# Tuning an antibody Fv against a YCII-related domain protein

The target is a YCII-related domain-containing protein from Actinomycetes, possibly just one domain of it. Its site combines an acidic loop and helix with a largely hydrophobic patch of β-strands.

Target sequence: MKFLLNVYQRPSMVVSPPEDERDELLDHEEFVTMVTESGELVGVEAIADPSTGAVVRVRGGVPTVTDGPYLQAEDFVAGYYVVDCESRERAVELAALAPGARFLGVEVRPLMGSAGMEM

Starting Fv: VH: EVQLVQSGAEVKKPGASVKVSCKASGYTFTSDRLHWVRQAPGQGLEWIGGINYNTGFTKYRQKFQGRVTMTADTSTSTVYMELSSLRSEDTAVYYCARTVRYSGNIFSSSKTFVWGQGTLVTVSS VL: DVQVTQSPSSLSASVGDRVTITCRSSQSVDKSLGLSTFSWYLHKPGKAPQLLIYEASNRASGVPDRFSGSGSGTDFTLTISSLQPEDFATYYCMQRYLPSTTFGQGTKVEIK

Backbone model:
């Protein structure tokens, strides 16, 4: 089963404190190593700052583009992991080990793209 | 402001082991990753491996796999590197270093090293 | 393990010269994956290595603008546009490909 693990941050956290790092059990490097060695890693992407994004809408056949994120929220997804593991419980266990779990958190979302179509 | 203090110089015979320590000065390690890098006389910098201070997770360069062990003592804010089966080629200055991020982005690989003063290990018959 | 090949191993130059140092990695640096990055260090005898360039092209704080980095993928270049007396040192590229760190062999820049 595939799961999306969304890692959240805030703008204040992106400005690195000079002397303190966050209390992370595993950092990005170590987490990727662990899930690669276990065969559970499908994908990983870091996401650029929300201000670099855009929202496109089409109304009456006319596209409009609005700079910035879809939601004007303080918290944003800084990146994600896609894991393929045996259960939701395993995905939650992985999320608890992932970077960001001890800060704003890691959102676990099941992915349906591998289910295929049945007739 | 952050300083890493390493143990003193050592002289060893071939086949022996050496254990070098690296301790924080002026703060306690929290979420640090510690790395060991060496420089043999007339040679370049060579990364040996790294350790997660909190979890003890380690990764070693393949060349050193089986000969190096890195450990952390969280009660004393100290990291150790032990290198066994020493050869004359292991004569070098051994540096510990901690990583510091240039960005608060968790997915950034942009880290630099803050280095200890180095420890000379001499392996001679 | 990731391997990084640095060239030249040494060069002789005069004050005012333009110097170019290259590194080639066995593993592509792709920032979109969040798995690797590339940096340049200066090292003088008796001192700790000093960061010059991080993320392939960004100068570290206090580094003069005569130092520039470029490159992507597997090929990276450090350029010193006008060599100064304090720039005679050994230069290293470094790649982090999570979780490993690999230094190039070094380039010794000597006065001609």
């Amino acid at each position: 089963m595939k799961f999306l693990l969304n890692v959240y941050q805030r703008p204040s956290m992106v400005v690195s404190p000079p002397e303190d790092e966050r209390d992370e059990l595993l950092d990005h490097e170590e987490f990727v190593t662990m899930v690669t060695e276990s065969g559970e890693l499908v994908g990983v992407e870091a996401i650029a700052d929300p201000s670099t994004g855009a929202v496109v809408r089409v109304r009456g056949g006319v596209p409009t583009v609005t700079d910035g994120p879809y939601l004007q929220a303080e918290d944003f997804v800084a990146g994600y992991y896609v894991v393929d593991c045996e259960s939701r419980e395993r995905a939650v266990e992985l999320a608890a080990l992932a970077p960001g779990a001890r800060f704003l958190g890691v959102e676990v979302r099941p992915l349906m793209g591998s289910a295929g179509m049945e007739m | 402001e952050v300083q890493l203090v390493q143990s003193g110089a050592e002289v060893k015979k071939p086949g022996a082991s050496v254990k070098v320590s690296c301790k924080a000065s002026g703060y306690t390690f929290t979420s640090d990753r510690l790395h060991w890098v060496r420089q043999a006389p007339g040679q370049g910098l060579e990364w040996i491996g790294g350790i997660n201070y909190n979890t003890g997770f380690t990764k070693y360069r393949q060349k050193f796999q089986g000969r190096v062990t890195m450990t952390a003592d969280t009660s004393t804010s100290t990291v150790y590197m032990e290198l066994s089966s020493l050869r004359s080629e292991d004569t070098a200055v051994y540096y510990c270093a901690r990583t510091v991020r240039y960005s608060g982005n968790i997915f950034s690989s942009s880290k630099t090293f803050v280095w200890g003063q180095g420890t000379l290990v001499t392996v001679s018959s | 393990d990731v391997q990084v090949t640095q060239s030249p191993s040494s060069l002789s130059a005069s004050v005012g010269d333009r110097v170019t140092i290259t590194c080639r990695s066995s593993q592509s640096v792709d920032k979109s994956l969040g798995l690797s990055t590339f940096s340049w260090y200066l090292h003088k005898p008796g001192k700790a290595p000093q960061l010059l360039i991080y993320e392939a092209s960004n100068r570290a704080s206090g580094v003069p603008d005569r130092f520039s980095g470029s490159g992507s993928g597997t090929d990276f270049t450090l350029t010193i546009s006008s060599l100064q007396p304090e720039d005679f040192a050994t230069y290293y590229c470094m790649q982090r490909y999570l979780p490993s760190t690999t230094f190039g062999q070094g380039t010794k820049v000597e006065i001609k």

Every structure and outcome here is computed, and none is measured. HC and LC mark the antibody's heavy and light chains, each numbered sequentially; residues without a chain label belong to the target.

In the starting model, HC Arg33, HC Arg101, HC Lys111 and LC Arg96 face the acidic stretch of Glu24, Asp27, Glu29 and Glu30, while HC Ile106 and HC Phe107 rest on the strands. Each variant is built on, and compared with, the best design so far, called the incumbent.

## 1. HC Arg33Tyr/Phe107Asn

Computed binding goes down sharply with HC Arg33Tyr/Phe107Asn. In the incumbent, the CDR-H1 arginine forms salt bridges with Asp27 and Glu30, and the CDR-H3 phenylalanine nestles among Val7, His28, Ala46, Tyr81 and their neighbors. The variant cannot be placed reliably, so lost charge, lost hydrophobic packing or both could be responsible.

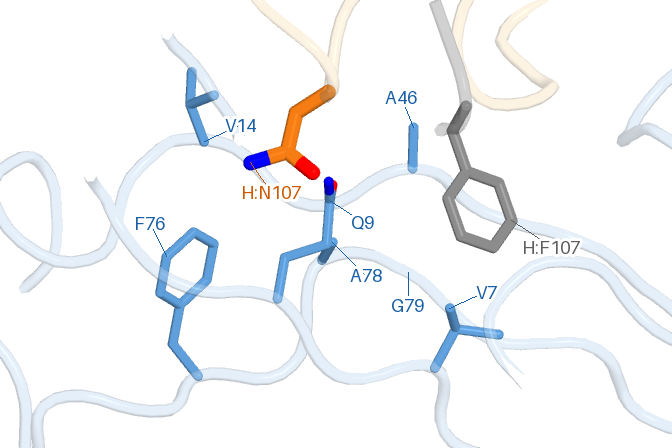
HC Phe107Asn is overlaid on the incumbent's pose near Val7, Ala46 and Ala78, with the old side chain gray, the new one orange and target residues blue. Only one of the repeated predictions is pictured each time, with dashes for its possible hydrogen bonds; only those that persist from model to model count as bonds in the text.

## 2. HC Arg33Tyr

On its own, HC Arg33Tyr is disfavored by the calculation. Again no dependable pose emerges, but a neutral ring cannot replace the ionic pairing with Asp27 and Glu30. The drop is smaller than in variant 1, suggesting that losing HC Phe107 adds a penalty there.

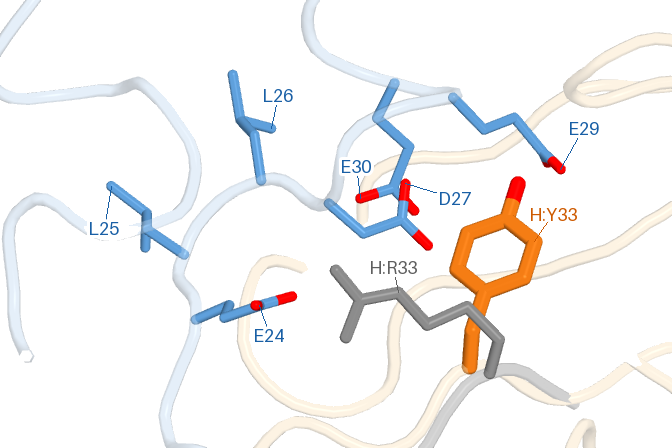
HC Arg33Tyr is superimposed on the incumbent's pose beside Asp27 and Glu30.

## 3. HC Arg101Asn

Predicted binding is reduced by HC Arg101Asn in CDR-H3. The arginine pairs with Glu24 but also sits near the like-charged Arg22. Asparagine would remove attraction and repulsion together, so the attraction plausibly matters more, although the variant's geometry is uncertain.

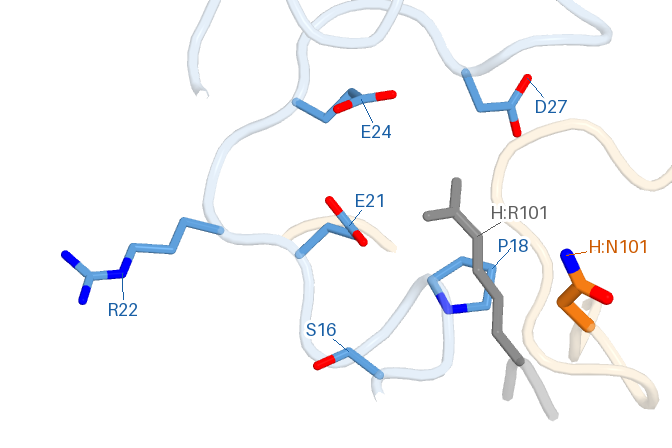
HC Arg101Asn is shown with Arg22, Glu24 and Asp27.

## 4. HC Arg33Asn/LC Leu35Thr

The HC Arg33Asn/LC Leu35Thr variant underperforms in silico. It gives up the charge facing Asp27 and Glu30, and puts a smaller, polar residue where the CDR-L1 leucine meets Val32 and Val44. No trustworthy pose results, and the effects of the replacements cannot be separated.

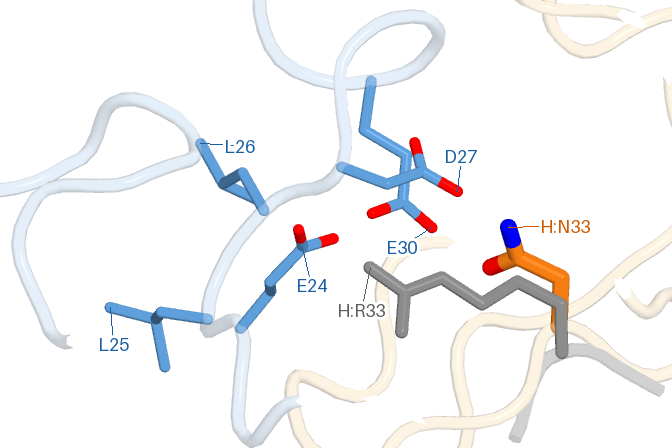
HC Arg33Asn is laid over the incumbent's pose near Leu25, Asp27 and Glu30.

## 5. LC Pro99Thr

LC Pro99Thr is predicted to boost binding greatly and is carried forward. The CDR-L3 proline lies against Thr33, whereas threonine contacts Glu29 and Glu30. Glu29 also gains a salt bridge from HC Lys111 and packing from LC Leu35. In exchange, HC Phe107 loses touch with Val44 and Tyr80, and LC Gly34 loses its backbone hydrogen bond to His28. Removing proline's rigid ring may let the loop settle against the acidic helix.

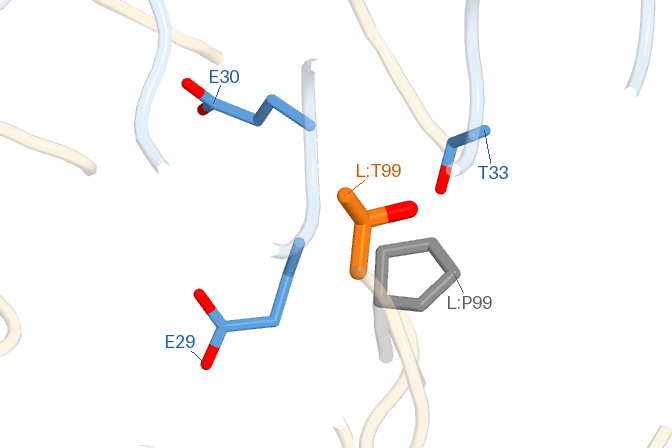
LC Pro99Thr appears beside Glu29, Glu30 and Thr33.

## 6. HC Arg33Gly/Ile106Leu

The calculation strongly disfavors HC Arg33Gly/Ile106Leu. Glycine makes no lasting contact, forfeiting the salt bridges to Asp27 and Glu30 and a hydrogen bond to the Leu25 backbone. In CDR-H3, leucine keeps the backbone bond to Gln9 and the contact with Pro99, but trades packing against Val7 and Gln9 for Met13 and Phe103. The pose shifts, and HC Arg101 parts from Glu24. Weaker anchoring on the acidic stretch is a likely cause, though the leucine may contribute.

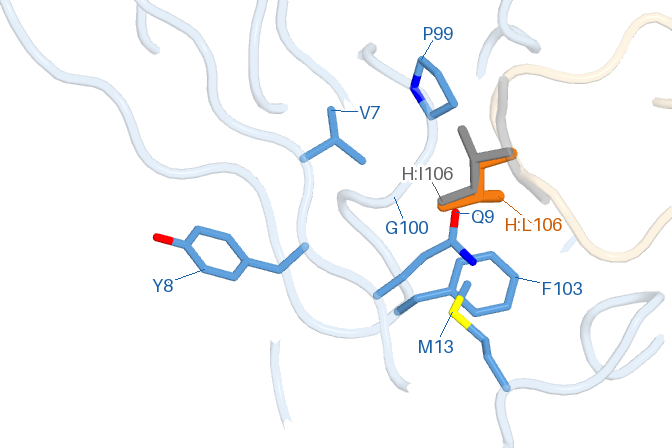
HC Ile106Leu is drawn among Val7, Gln9, Met13, Pro99 and Phe103.

## 7. HC Arg33Lys/Lys111Arg

With HC Arg33Lys/Lys111Arg, computed binding goes down. HC Lys33 still pairs with Asp27, but lacks the Glu30 salt bridge and the Leu25 backbone bond, which HC Asn52 also loses. HC Arg111 in CDR-H3 preserves the pairing with Asp27 and Glu29. Neither replacement is isolated, but the contacts suggest that HC position 33 needs arginine's broad hydrogen-bonding group as well as its charge.

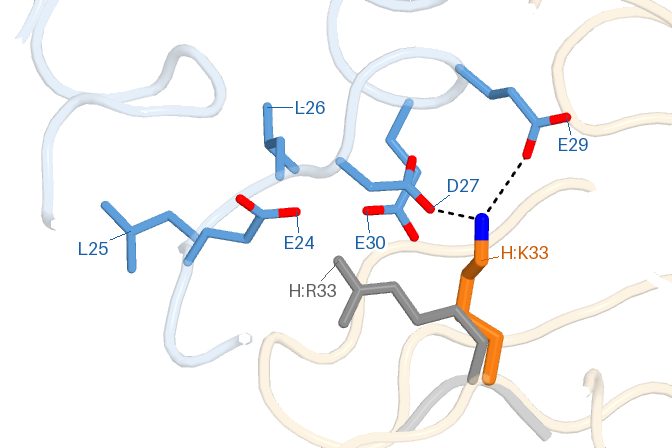
HC Arg33Lys is shown facing Leu25, Asp27 and Glu30.

## 8. HC Arg33His/Arg101Tyr

HC Arg33His/Arg101Tyr is predicted to diminish binding severely. Histidine offers Asp27 and Glu30 hydrogen bonds in place of salt bridges, while tyrosine abandons Glu24 and only grazes Asp27. HC Asn52 and HC Thr55 also let go of Leu25. Largely neutral side chains seem a poor match for such an acidic surface.

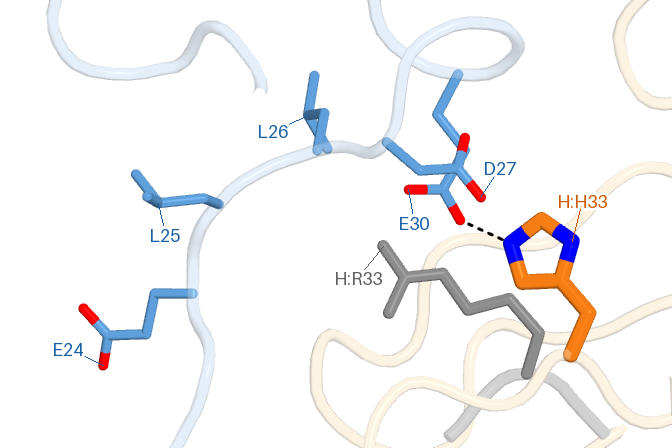
HC Arg33His appears with Glu24, Leu25, Asp27 and Glu30.

## 9. HC Gly104Tyr/Lys111Tyr

The CDR-H3 pair HC Gly104Tyr/Lys111Tyr underperforms the incumbent in silico. HC Tyr104 retains the backbone bond to Gln9 and leans on Arg22, but loses glycine's main-chain hydrogen bond with Val14. HC Tyr111 finds no stable partner where lysine bridges Asp27 and Glu29. Either loss could outweigh the added packing.

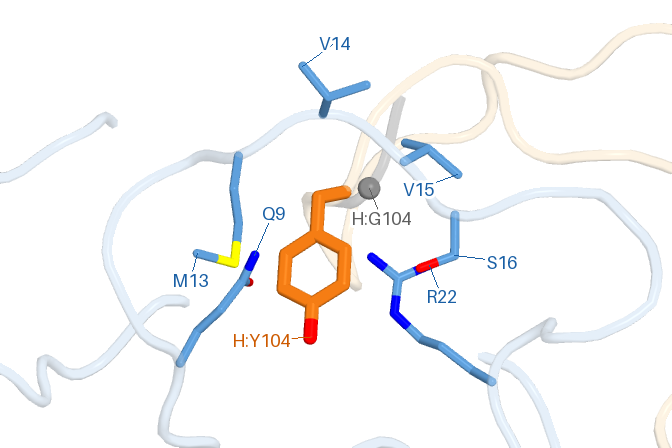
HC Gly104Tyr is pictured near Gln9, Val14 and Arg22.

## 10. HC Arg33Lys/Phe107Tyr

Predicted binding is greatly reduced for HC Arg33Lys/Phe107Tyr. This time the lysine merely rests against Glu30, without salt bridges. Tyrosine keeps most of phenylalanine's neighbors but loses Val7, and the backbone bonds from HC Gly104 and HC Ile106 to Gln9 disappear. The extra hydroxyl may fit poorly in the hydrophobic patch and displace the loop, though its share of the penalty is unknown.

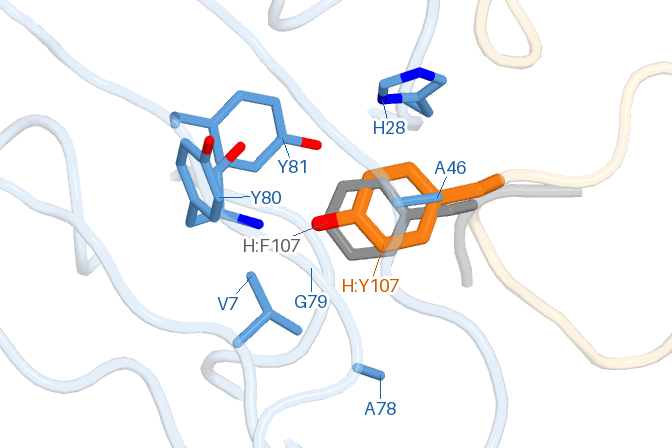
HC Phe107Tyr is shown among Val7, His28, Ala46 and Tyr81.

## 11. HC Tyr102Trp/Ser109Asn

Computed binding goes up with HC Tyr102Trp/Ser109Asn, and both CDR-H3 replacements join the incumbent. Serine only brushes Glu29, while the longer asparagine packs against it. Elsewhere, HC Arg101 pairs with Asp27, LC Arg96 pairs with Glu29, and HC Phe107 regains Val44. A closer fit to the acidic stretch may explain the gain. Neither aromatic residue at HC position 102 touches the target consistently, so contacts do not explain any contribution from tryptophan.

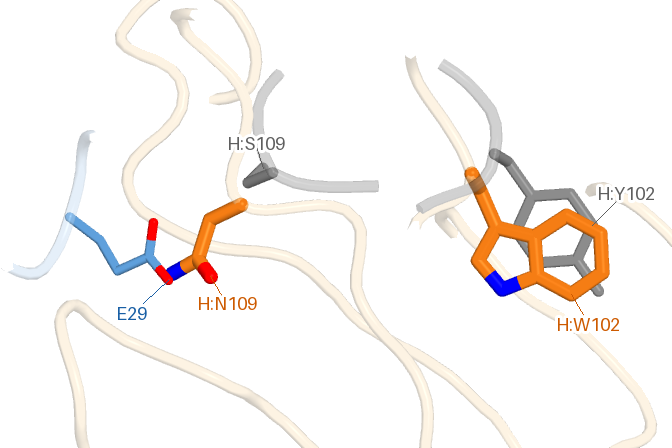
HC Tyr102Trp/Ser109Asn is drawn with Glu29.

## 12. HC Arg101Trp

HC Arg101Trp is disfavored by the calculation. Tryptophan stays against Arg22 without the charge repulsion, but cannot keep the salt bridge to Asp27. Along the loop, HC Gly104 loses its bond to Gln9 and HC Ile106 leaves Val7, while HC Asp32 comes close to the like-charged Glu21. As with asparagine in variant 3, removing the positive charge appears to cost more than it saves.

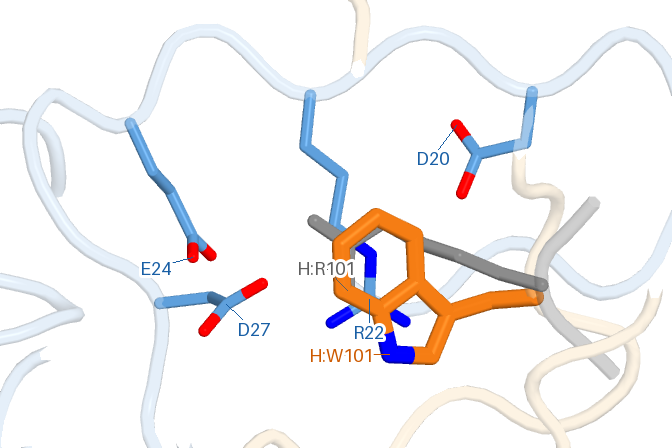
HC Arg101Trp appears alongside Arg22, Glu24 and Asp27.

## 13. HC Asn105Phe/Ile106Thr

The HC Asn105Phe/Ile106Thr variant outperforms in silico and becomes the incumbent. In CDR-H3, an asparagine that scarcely reaches Gln9 gives way to a ring lying against Val14, Ala46 and Ala78. Threonine gives up packing against Val7 and Gln9, but keeps Pro99 and supplements the backbone bond to Gln9 with a side-chain hydrogen bond.

HC Asn109 now hydrogen-bonds to Glu29. HC Arg101 leaves Asp27 and the repulsive Arg22 to lie against Pro17 and Glu21, and HC Arg33 loses packing on Glu30 but keeps the salt bridge. Better hydrophobic coverage and a polar partner for Gln9 could both help, and neither is tested alone.

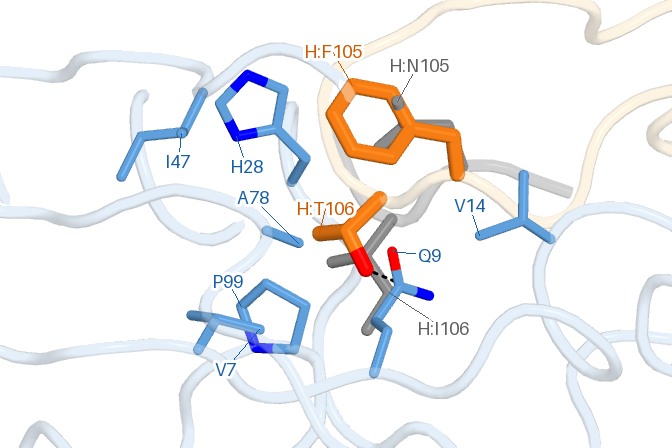
HC Asn105Phe/Ile106Thr is shown with Val7, Gln9, Val14, Ala78 and Pro99.

## 14. HC Arg33Tyr/Arg101Leu

Computed binding goes down steeply with HC Arg33Tyr/Arg101Leu. In the incumbent, HC Arg33 engages Asp27, Glu30 and the backbone of Glu24 and Leu25, while HC Arg101 pairs with Glu24. The variant has no reliable docking geometry, but the result fits the earlier penalties for neutralizing either arginine.

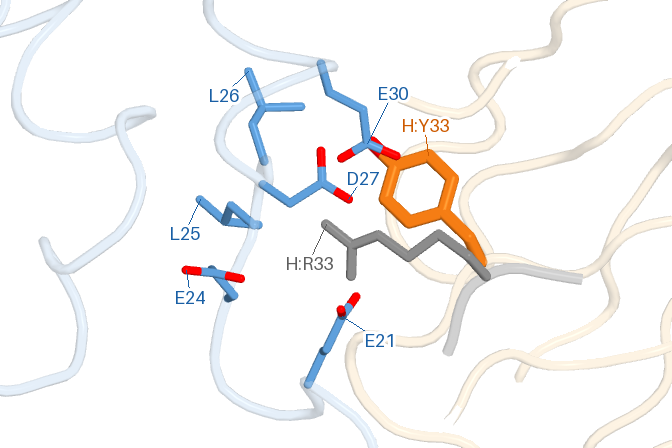
HC Arg33Tyr is overlaid on the incumbent's pose near Glu24, Leu25, Asp27 and Glu30.

## The resulting design and what the target wants

The best design overall is variant 13, which carries HC Tyr102Trp/Asn105Phe/Ile106Thr/Ser109Asn and LC Pro99Thr. Its predicted binding is greatly improved over the start, and its interface is modelled with confidence.

Final Fv: VH: EVQLVQSGAEVKKPGASVKVSCKASGYTFTSDRLHWVRQAPGQGLEWIGGINYNTGFTKYRQKFQGRVTMTADTSTSTVYMELSSLRSEDTAVYYCARTVRWSGFTFSNSKTFVWGQGTLVTVSS VL: DVQVTQSPSSLSASVGDRVTITCRSSQSVDKSLGLSTFSWYLHKPGKAPQLLIYEASNRASGVPDRFSGSGSGTDFTLTISSLQPEDFATYYCMQRYLTSTTFGQGTKVEIK

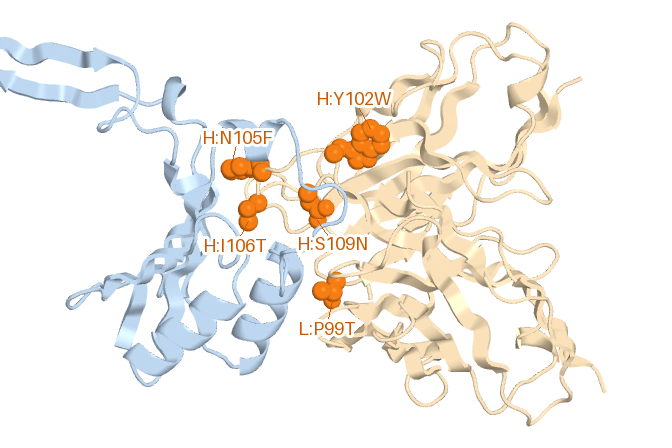
The whole final complex shows the target in pale blue and the binder in pale orange, with side chains that differ from the start as orange spheres.

Along the acidic stretch, the predictions favor positive charge: arginine at HC 33 and HC 101, and probably a basic residue at HC 111. Near Glu29 they favor modest polar side chains, most clearly LC Thr99, with HC Asn109 supported only as part of a pair.

Over the strands, the favored arrangement has phenylalanines at HC 105 and HC 107, with HC Gly104 and HC Thr106 hydrogen-bonding to Gln9, although this evidence comes from combined replacements.

The predictions argue most firmly against neutralizing either arginine, even in exchange for a large aromatic ring. More tentatively, they also discourage lysine at HC 33, bulk at HC 104 and added polarity at HC 107.